Client: An arginine juts from a loop beside an exposed strand on my target, a MOSC domain protein from the Bacteroidota/Chlorobiota group.

The target sequence: MDDARLAAYLQALEALRFDPIGRVVYLVESPEPGVHLLRAELPLEEGVGCPGDHARRHTPGREVSAMSLEVLRVLRVRPEVPGDNLILEGIDLRALRPGDRLLVGEVVLERSDRPHQPCGTFRARTSPEAFEAVAQTGLRGALFTVRRGGVVQVGDPVRKL

The starting minibinder, 75 residues long: QRVDRVRGIRSERTLRAAIASLLRLGRERGYFYFVVIIVIPARGTYTINVYQQESAKEDVREVLRRFGLESEEAP

Backbone model:
Amino acid sequence: MDDARLAAYLQALEALRFDPIGRVVYLVESPEPGVHLLRAELPLEEGVGCPGDHARRHTPGREVSAMSLEVLRVLRVRPEVPGDNLILEGIDLRALRPGDRLLVGEVVLERSDRPHQPCGTFRARTSPEAFEAVAQTGLRGALFTVRRGGVVQVGDPVRKL
Amino acid sequence: QRVDRVRGIRSERTLRAAIASLLRLGRERGYFYFVVIIVIPARGTYTINVYQQESAKEDVREVLRRFGLESEEAP
Repeated sequence: MDDARLAAYLQALEALRFDPIGRVVYLVESPEPGVHLLRAELPLEEGVGCPGDHARRHTPGREVSAMSLEVLRVLRVRPEVPGDNLILEGIDLRALRPGDRLLVGEVVLERSDRPHQPCGTFRARTSPEAFEAVAQTGLRGALFTVRRGGVVQVGDPVRKL
Repeated sequence: QRVDRVRGIRSERTLRAAIASLLRLGRERGYFYFVVIIVIPARGTYTINVYQQESAKEDVREVLRRFGLESEEAP
């Protein structure tokens, strides 16, 4: 653990500001452990999440995950590495409360009551400092249930309902 | 963390076989993960980025060479 790096991450993360209107920058499907596909569009289905995902498909309260591009830039983590389905620019994901809804293109996502916590895989793919920084700040991202399905496109607008 | 990139893969069969071999390598050698990104540009080719620990570098490159794939270090 590099304490100076952690301190720098914490300072930069707490200084972040998020545009209240966001957009989809990356879409990621994980069909197998260790395989992340960048897609131009991603189907999301009520009761399912992302049909092509190996782990989160049909997982109540964890159907879809999102992560902030701004956070990943601070941590110097490439957007496809953590495995979140939606990488968003804008929208303060940490500020969402359970039950809050996002409109992502025509898809409606509802913030799960389950927190999106960093895990050992996240730590291994990034760094001890990145892991600790998101753990302390609550900026690992957010988990959602799909309330209205559809196909999300890169560039789609995102707003809180 | 290391990123090795292979561009211009034209065969989906070669792509799938290479990915399968890389995943097998990770399991056999105890590497924690490989992150493979498939980019399909309008010309119908694929790009792989392999994210791995530094100690896996030579093993990953050896696997890729068996499929006739040359990797480069990505920024």

How do they meet?

Consultant: That arginine is the target's R78, and the binder's Y51 rests against it. The binder's second strand pairs with the target backbone at G34 and H36, while its first helix lies by the target's V35. Every structure and binding effect here is computed, so however believable, none is a measurement.

Client: Round 1 is V3F, in the binder's first strand, where valine only grazes the target's R78.

Consultant: Predicted binding is improved, and this becomes the incumbent. F3 lies against R78, and the binder's Y51 gains a hydrogen bond to that arginine. An aromatic ring probably covers the long side chain better than valine can.

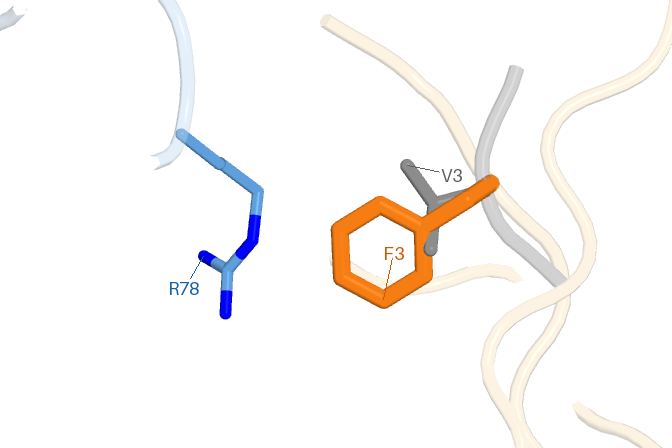
V3F beside the target's R78, with the old side chain gray, the new one orange and target residues blue. Each close-up shows one of several predicted models, with close polar atoms joined by dashes; the discussion ignores those that don't recur across predictions.

Client: What about F34L? This second-strand phenylalanine touches the target's G34 and R125.

Consultant: Predicted binding is greatly reduced, so F34 stays. No reliable pose emerges, leaving the cause uncertain, though this version of the binder may need the ring to settle in place.

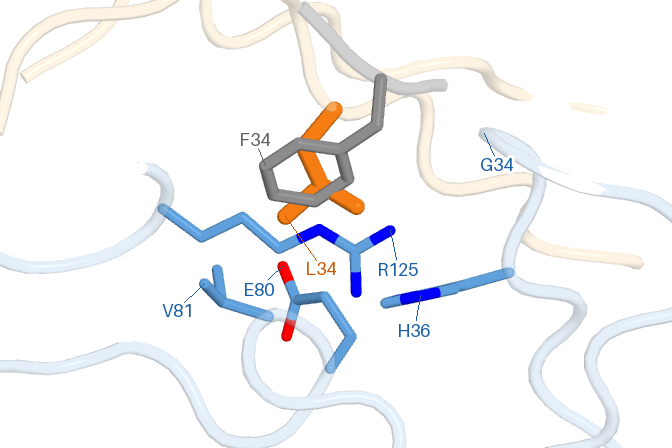
F34L laid onto the earlier pose, with the target's G34, H36, V81 and R125.

Client: Round 3 is Y51Q, in the third strand. The tyrosine contacts the target's R78 and V81 and hydrogen-bonds to R78 and E80.

Consultant: The edit sharply reduces predicted binding, and the binder cannot be placed with confidence. Glutamine can form hydrogen bonds too, but presumably lacks the reach and broad face of tyrosine.

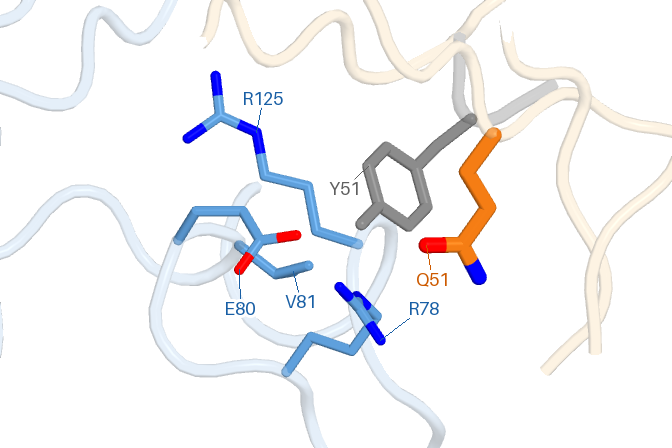
Y51Q laid onto the earlier pose, with the target's R78, E80 and V81.

Client: And I19Q, where the binder's first helix brushes the target's V35?

Consultant: Predicted binding is much reduced, with no dependable pose. So light a contact hardly explains that; perhaps a polar residue disturbs the packing of the helix within the binder.

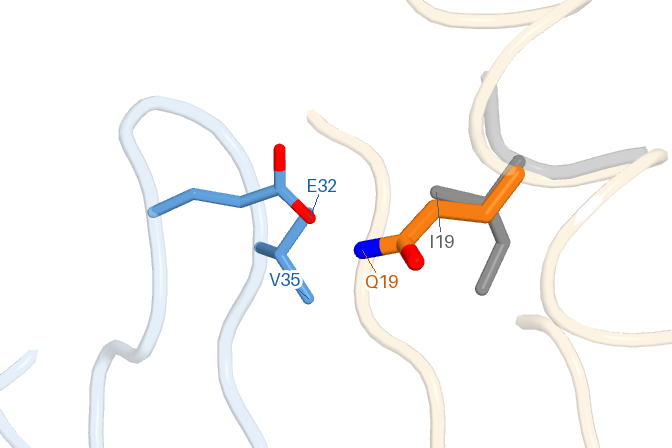
I19Q laid onto the earlier pose, with the target's E32 and V35.

Client: The binder's own V35, in the second strand, just reaches the target's G34. What does V35I do?

Consultant: It reduces predicted binding. Isoleucine makes only glancing contact with the target's G34 and H36, so the added bulk seems to find no useful space to fill.

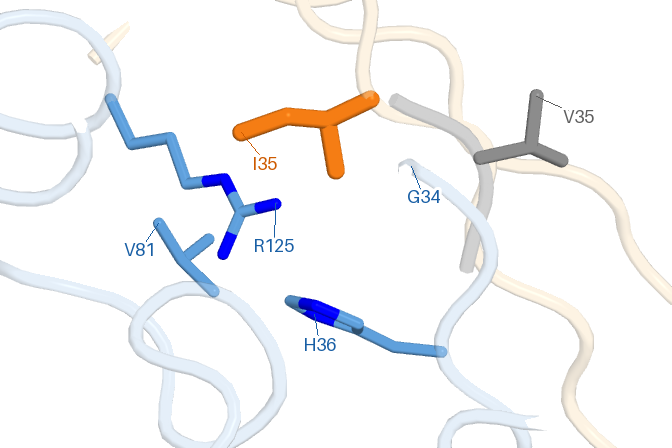
V35I near the target's G34 and H36, with the old binder laid onto the new pose.

Client: Round 6 is I37F, on the same strand. The backbone there hydrogen-bonds to that of the target's H36.

Consultant: There is a large reduction in predicted binding, and no convincing pose. A bulky ring may keep the two strands from coming close enough to pair.

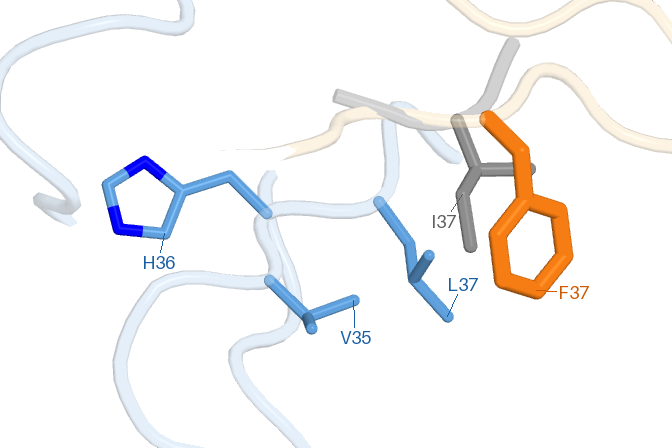
I37F with the target's V35, H36 and L37.

Client: How about Q1M? The binder's opening glutamine hydrogen-bonds to the target backbone at R78 and R125.

Consultant: Predicted binding is reduced. Methionine rests on R125, but its side chain cannot donate hydrogen bonds, and the packing apparently fails to make up for them.

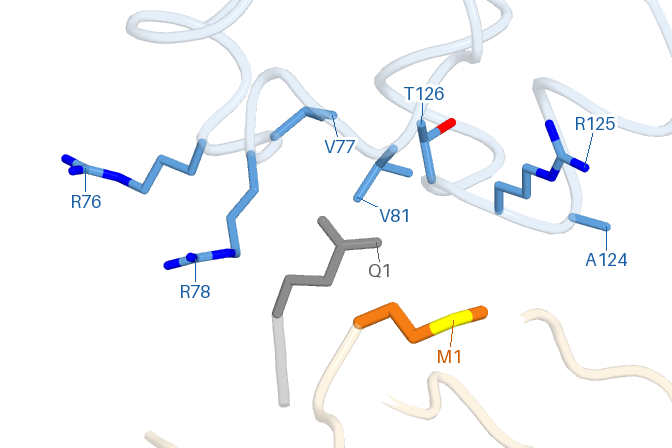
Q1M with the target's R78, V81 and R125.

Client: Round 8 is I19M, back at the helix residue that skims the target's V35.

Consultant: This reduces predicted binding, although methionine sits more fully on V35 and the binder's L23 now meets the target's E32. The contacts don't explain the loss. Both replacements suggest that isoleucine's branched, nonpolar shape suits this position.

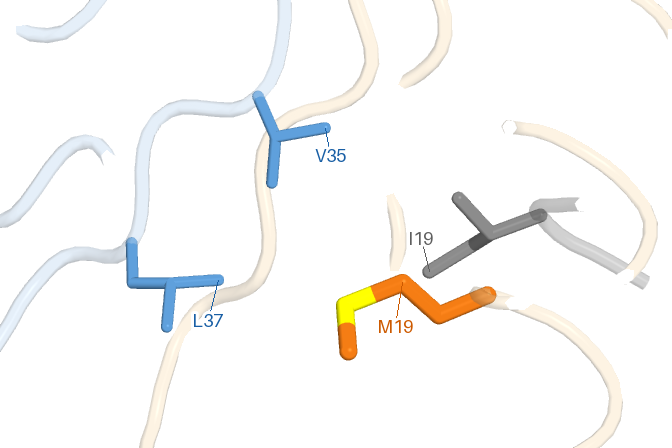
I19M with the target's V35 and L37.

Client: What of V39P? That second-strand valine leans on the target's L37.

Consultant: Predicted binding is greatly improved, and V39P joins V3F in the incumbent. Proline keeps the L37 contact, while the binder's F32 gains contacts with the target's A124 and R125. Proline restricts the backbone, which may hold the strand in a shape that fits along its length.

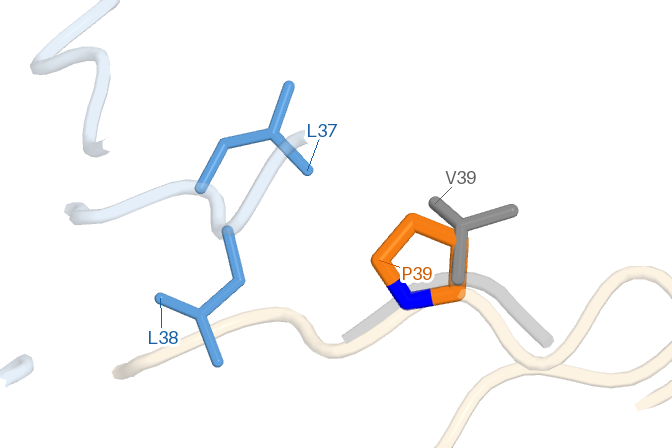
V39P with the target's L37 and L38.

Client: Round 10 is I38Y, next door, where isoleucine sits against the target's L38.

Consultant: Predicted binding is essentially unchanged, so I38 stays. Tyrosine still touches L38 and adds packing and a hydrogen bond with the target's E80. However, the binder's Q1 loses its bond to the target's R125 backbone, so gains and losses may cancel.

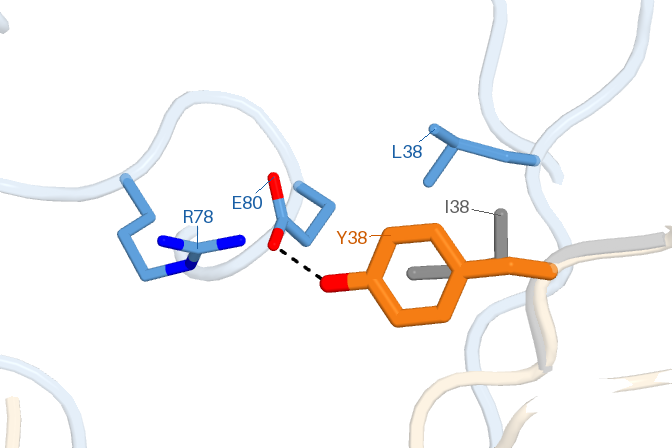
I38Y with the target's L38, R78 and E80.

Client: And I37S? In the incumbent, I37 lies on the target's V35 and L37 and pairs with the backbone of H36 and L38.

Consultant: Predicted binding is heavily reduced. Serine scarcely reaches the target's H36 and L38, and the binder's P39 loses its contact with L37. Taken with I37F, this suggests that strand pairing needs a nonpolar side chain of moderate size here.

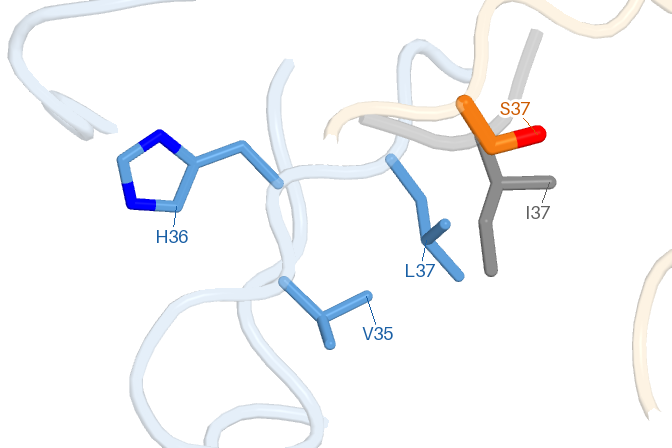
I37S with the target's V35, H36 and L37.

Client: Round 12 is F34A. The ring now sits among the target's G34, H36, V81 and R125.

Consultant: The result is reduced predicted binding. Of those contacts, alanine retains only R125, and its methyl group probably leaves the space underfilled.

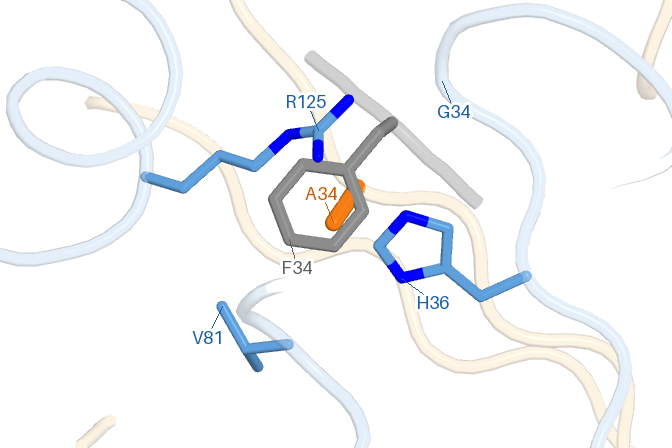
F34A with the target's G34, H36, V81 and R125.

Client: What does F34L do from that same set of contacts, with P39 in place?

Consultant: It improves predicted binding and enters the incumbent. Leucine keeps the target's G34, H36, V81 and R125, perhaps fitting among them more easily than a rigid ring. Only V39P separates this variant from the one in round 2, so an edit's effect can reverse with a change elsewhere on the strand.

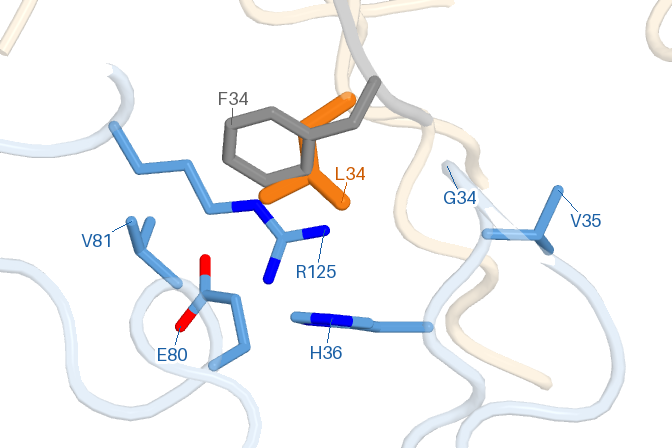
F34L with the target's G34, H36, V81 and R125.

Client: Round 14 is V36I, at a second-strand valine touching the target's H36 and E80.

Consultant: Predicted binding is strongly reduced. Isoleucine touches the same residues, so the contacts offer no explanation; there may simply be no room for another carbon.

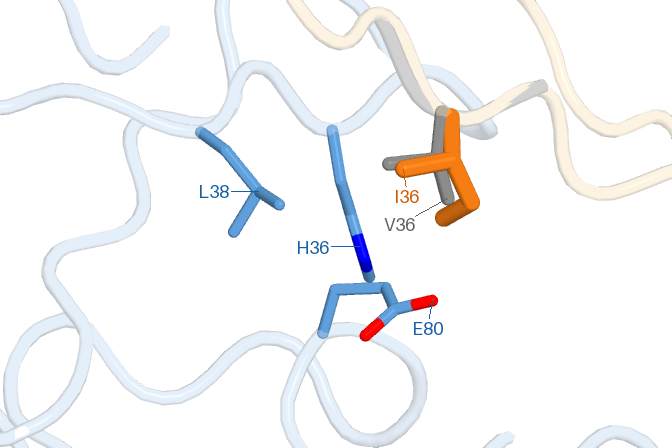
V36I with the target's H36, L38 and E80.

Client: How does L23Y fare? This leucine in the first helix rests on the target's V35.

Consultant: It leaves predicted binding about the same, and L23 is kept. Tyrosine trades V35 for a faint touch on the target's P33, suggesting some tolerance at this edge.

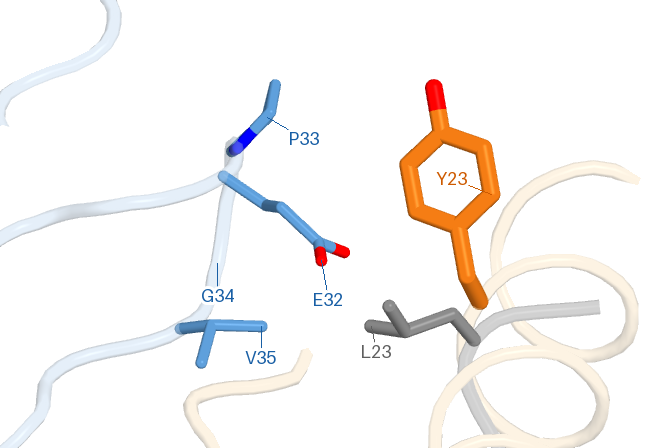
L23Y with the target's E32, P33, G34 and V35.

Client: Round 16 is F32L, in a binder loop lying against the target's A124 and R125.

Consultant: Predicted binding is more or less unchanged, and F32 remains. Leucine merely brushes A124, so the ring's contacts appear to contribute little.

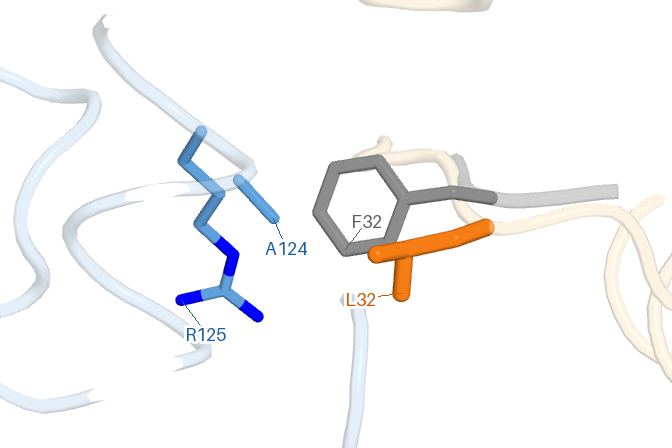
F32L with the target's A124 and R125.

Client: What about Y33S? This second-strand tyrosine hardly touches the target's G34.

Consultant: Predicted binding is reduced. Serine makes the same marginal contact, so the cause may lie within the binder, where a small polar residue could support the strand less well.

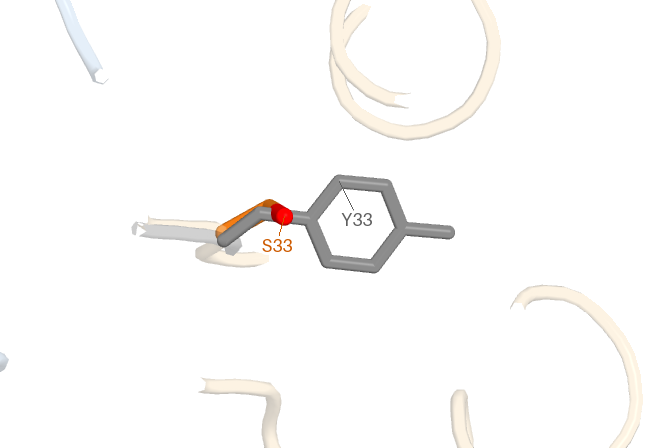
Y33S, with no target residue close enough to be drawn.

Client: And Y33I, replacing the same tyrosine near the target's G34?

Consultant: Here predicted binding is improved, and the incumbent takes I33. Its contact with G34 is just as faint and doesn't account for the gain. Isoleucine's strong preference for strands might, which would also fit the result with serine.

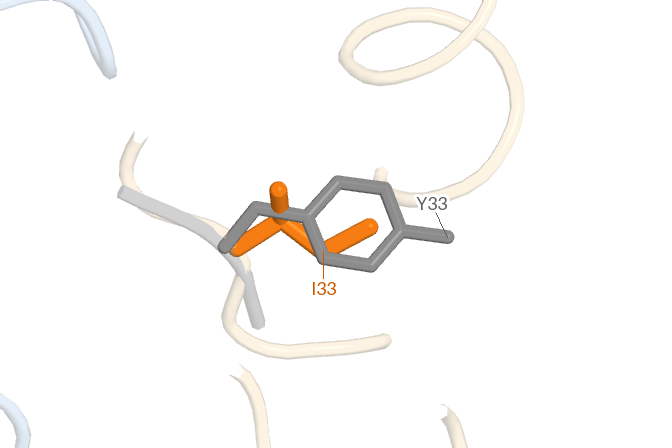
Y33I, with no target residue near enough to appear.

Client: Round 19 is F3K, at the first-strand ring lying on the target's R78.

Consultant: That reduces predicted binding, so F3 stays. Lysine still contacts R78 but brings a positive charge close to it, and the binder's V36 loses contact with the target's H36. Repulsion is a likely contributor.

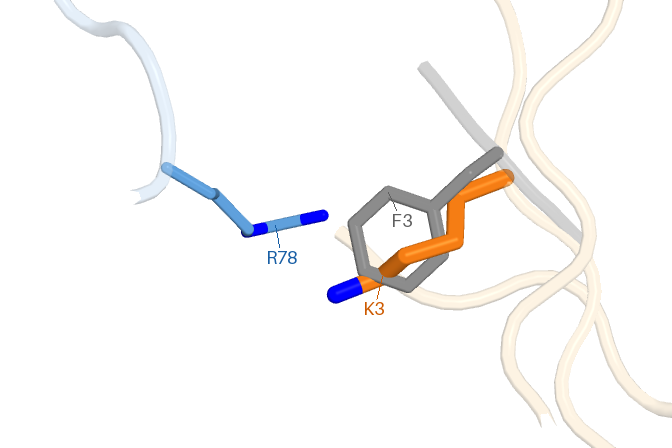
F3K with the target's R78.

Client: Which design comes out best overall?

Consultant: The one carrying V3F, Y33I, F34L and V39P. Its predicted binding is greatly improved over the start, and its interface is modelled with confidence.

Its sequence: QRFDRVRGIRSERTLRAAIASLLRLGRERGYFILVVIIPIPARGTYTINVYQQESAKEDVREVLRRFGLESEEAP

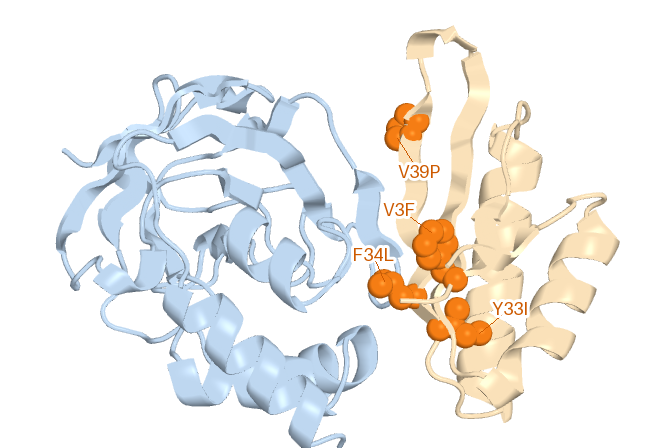
The whole final complex, with the target pale blue, the binder pale orange and side chains that differ from the start as orange spheres.

Client: So what does this target want from a binder?

Consultant: The predictions favor a strand that pairs, through binder positions 35 and 37, with the target backbone at G34, H36 and L38. Its side chains should be nonpolar and closely sized: valines at 35 and 36, isoleucines at 33 and 37, and proline at 39 against the target's L37. With that proline present, leucine is preferred at 34, among the target's H36, V81 and R125.

Around the target's R78, they favor phenylalanine at binder position 3, tyrosine at 51 for both packing and hydrogen bonds, and glutamine at 1 to reach the target backbone. Binder positions 23, 32 and 38 tolerate the replacements tried. The things to avoid are an added positive charge beside R78, extra bulk at binder positions 35 to 37, very small side chains at 33, 34 or 37, and glutamine or methionine in place of the binder's I19.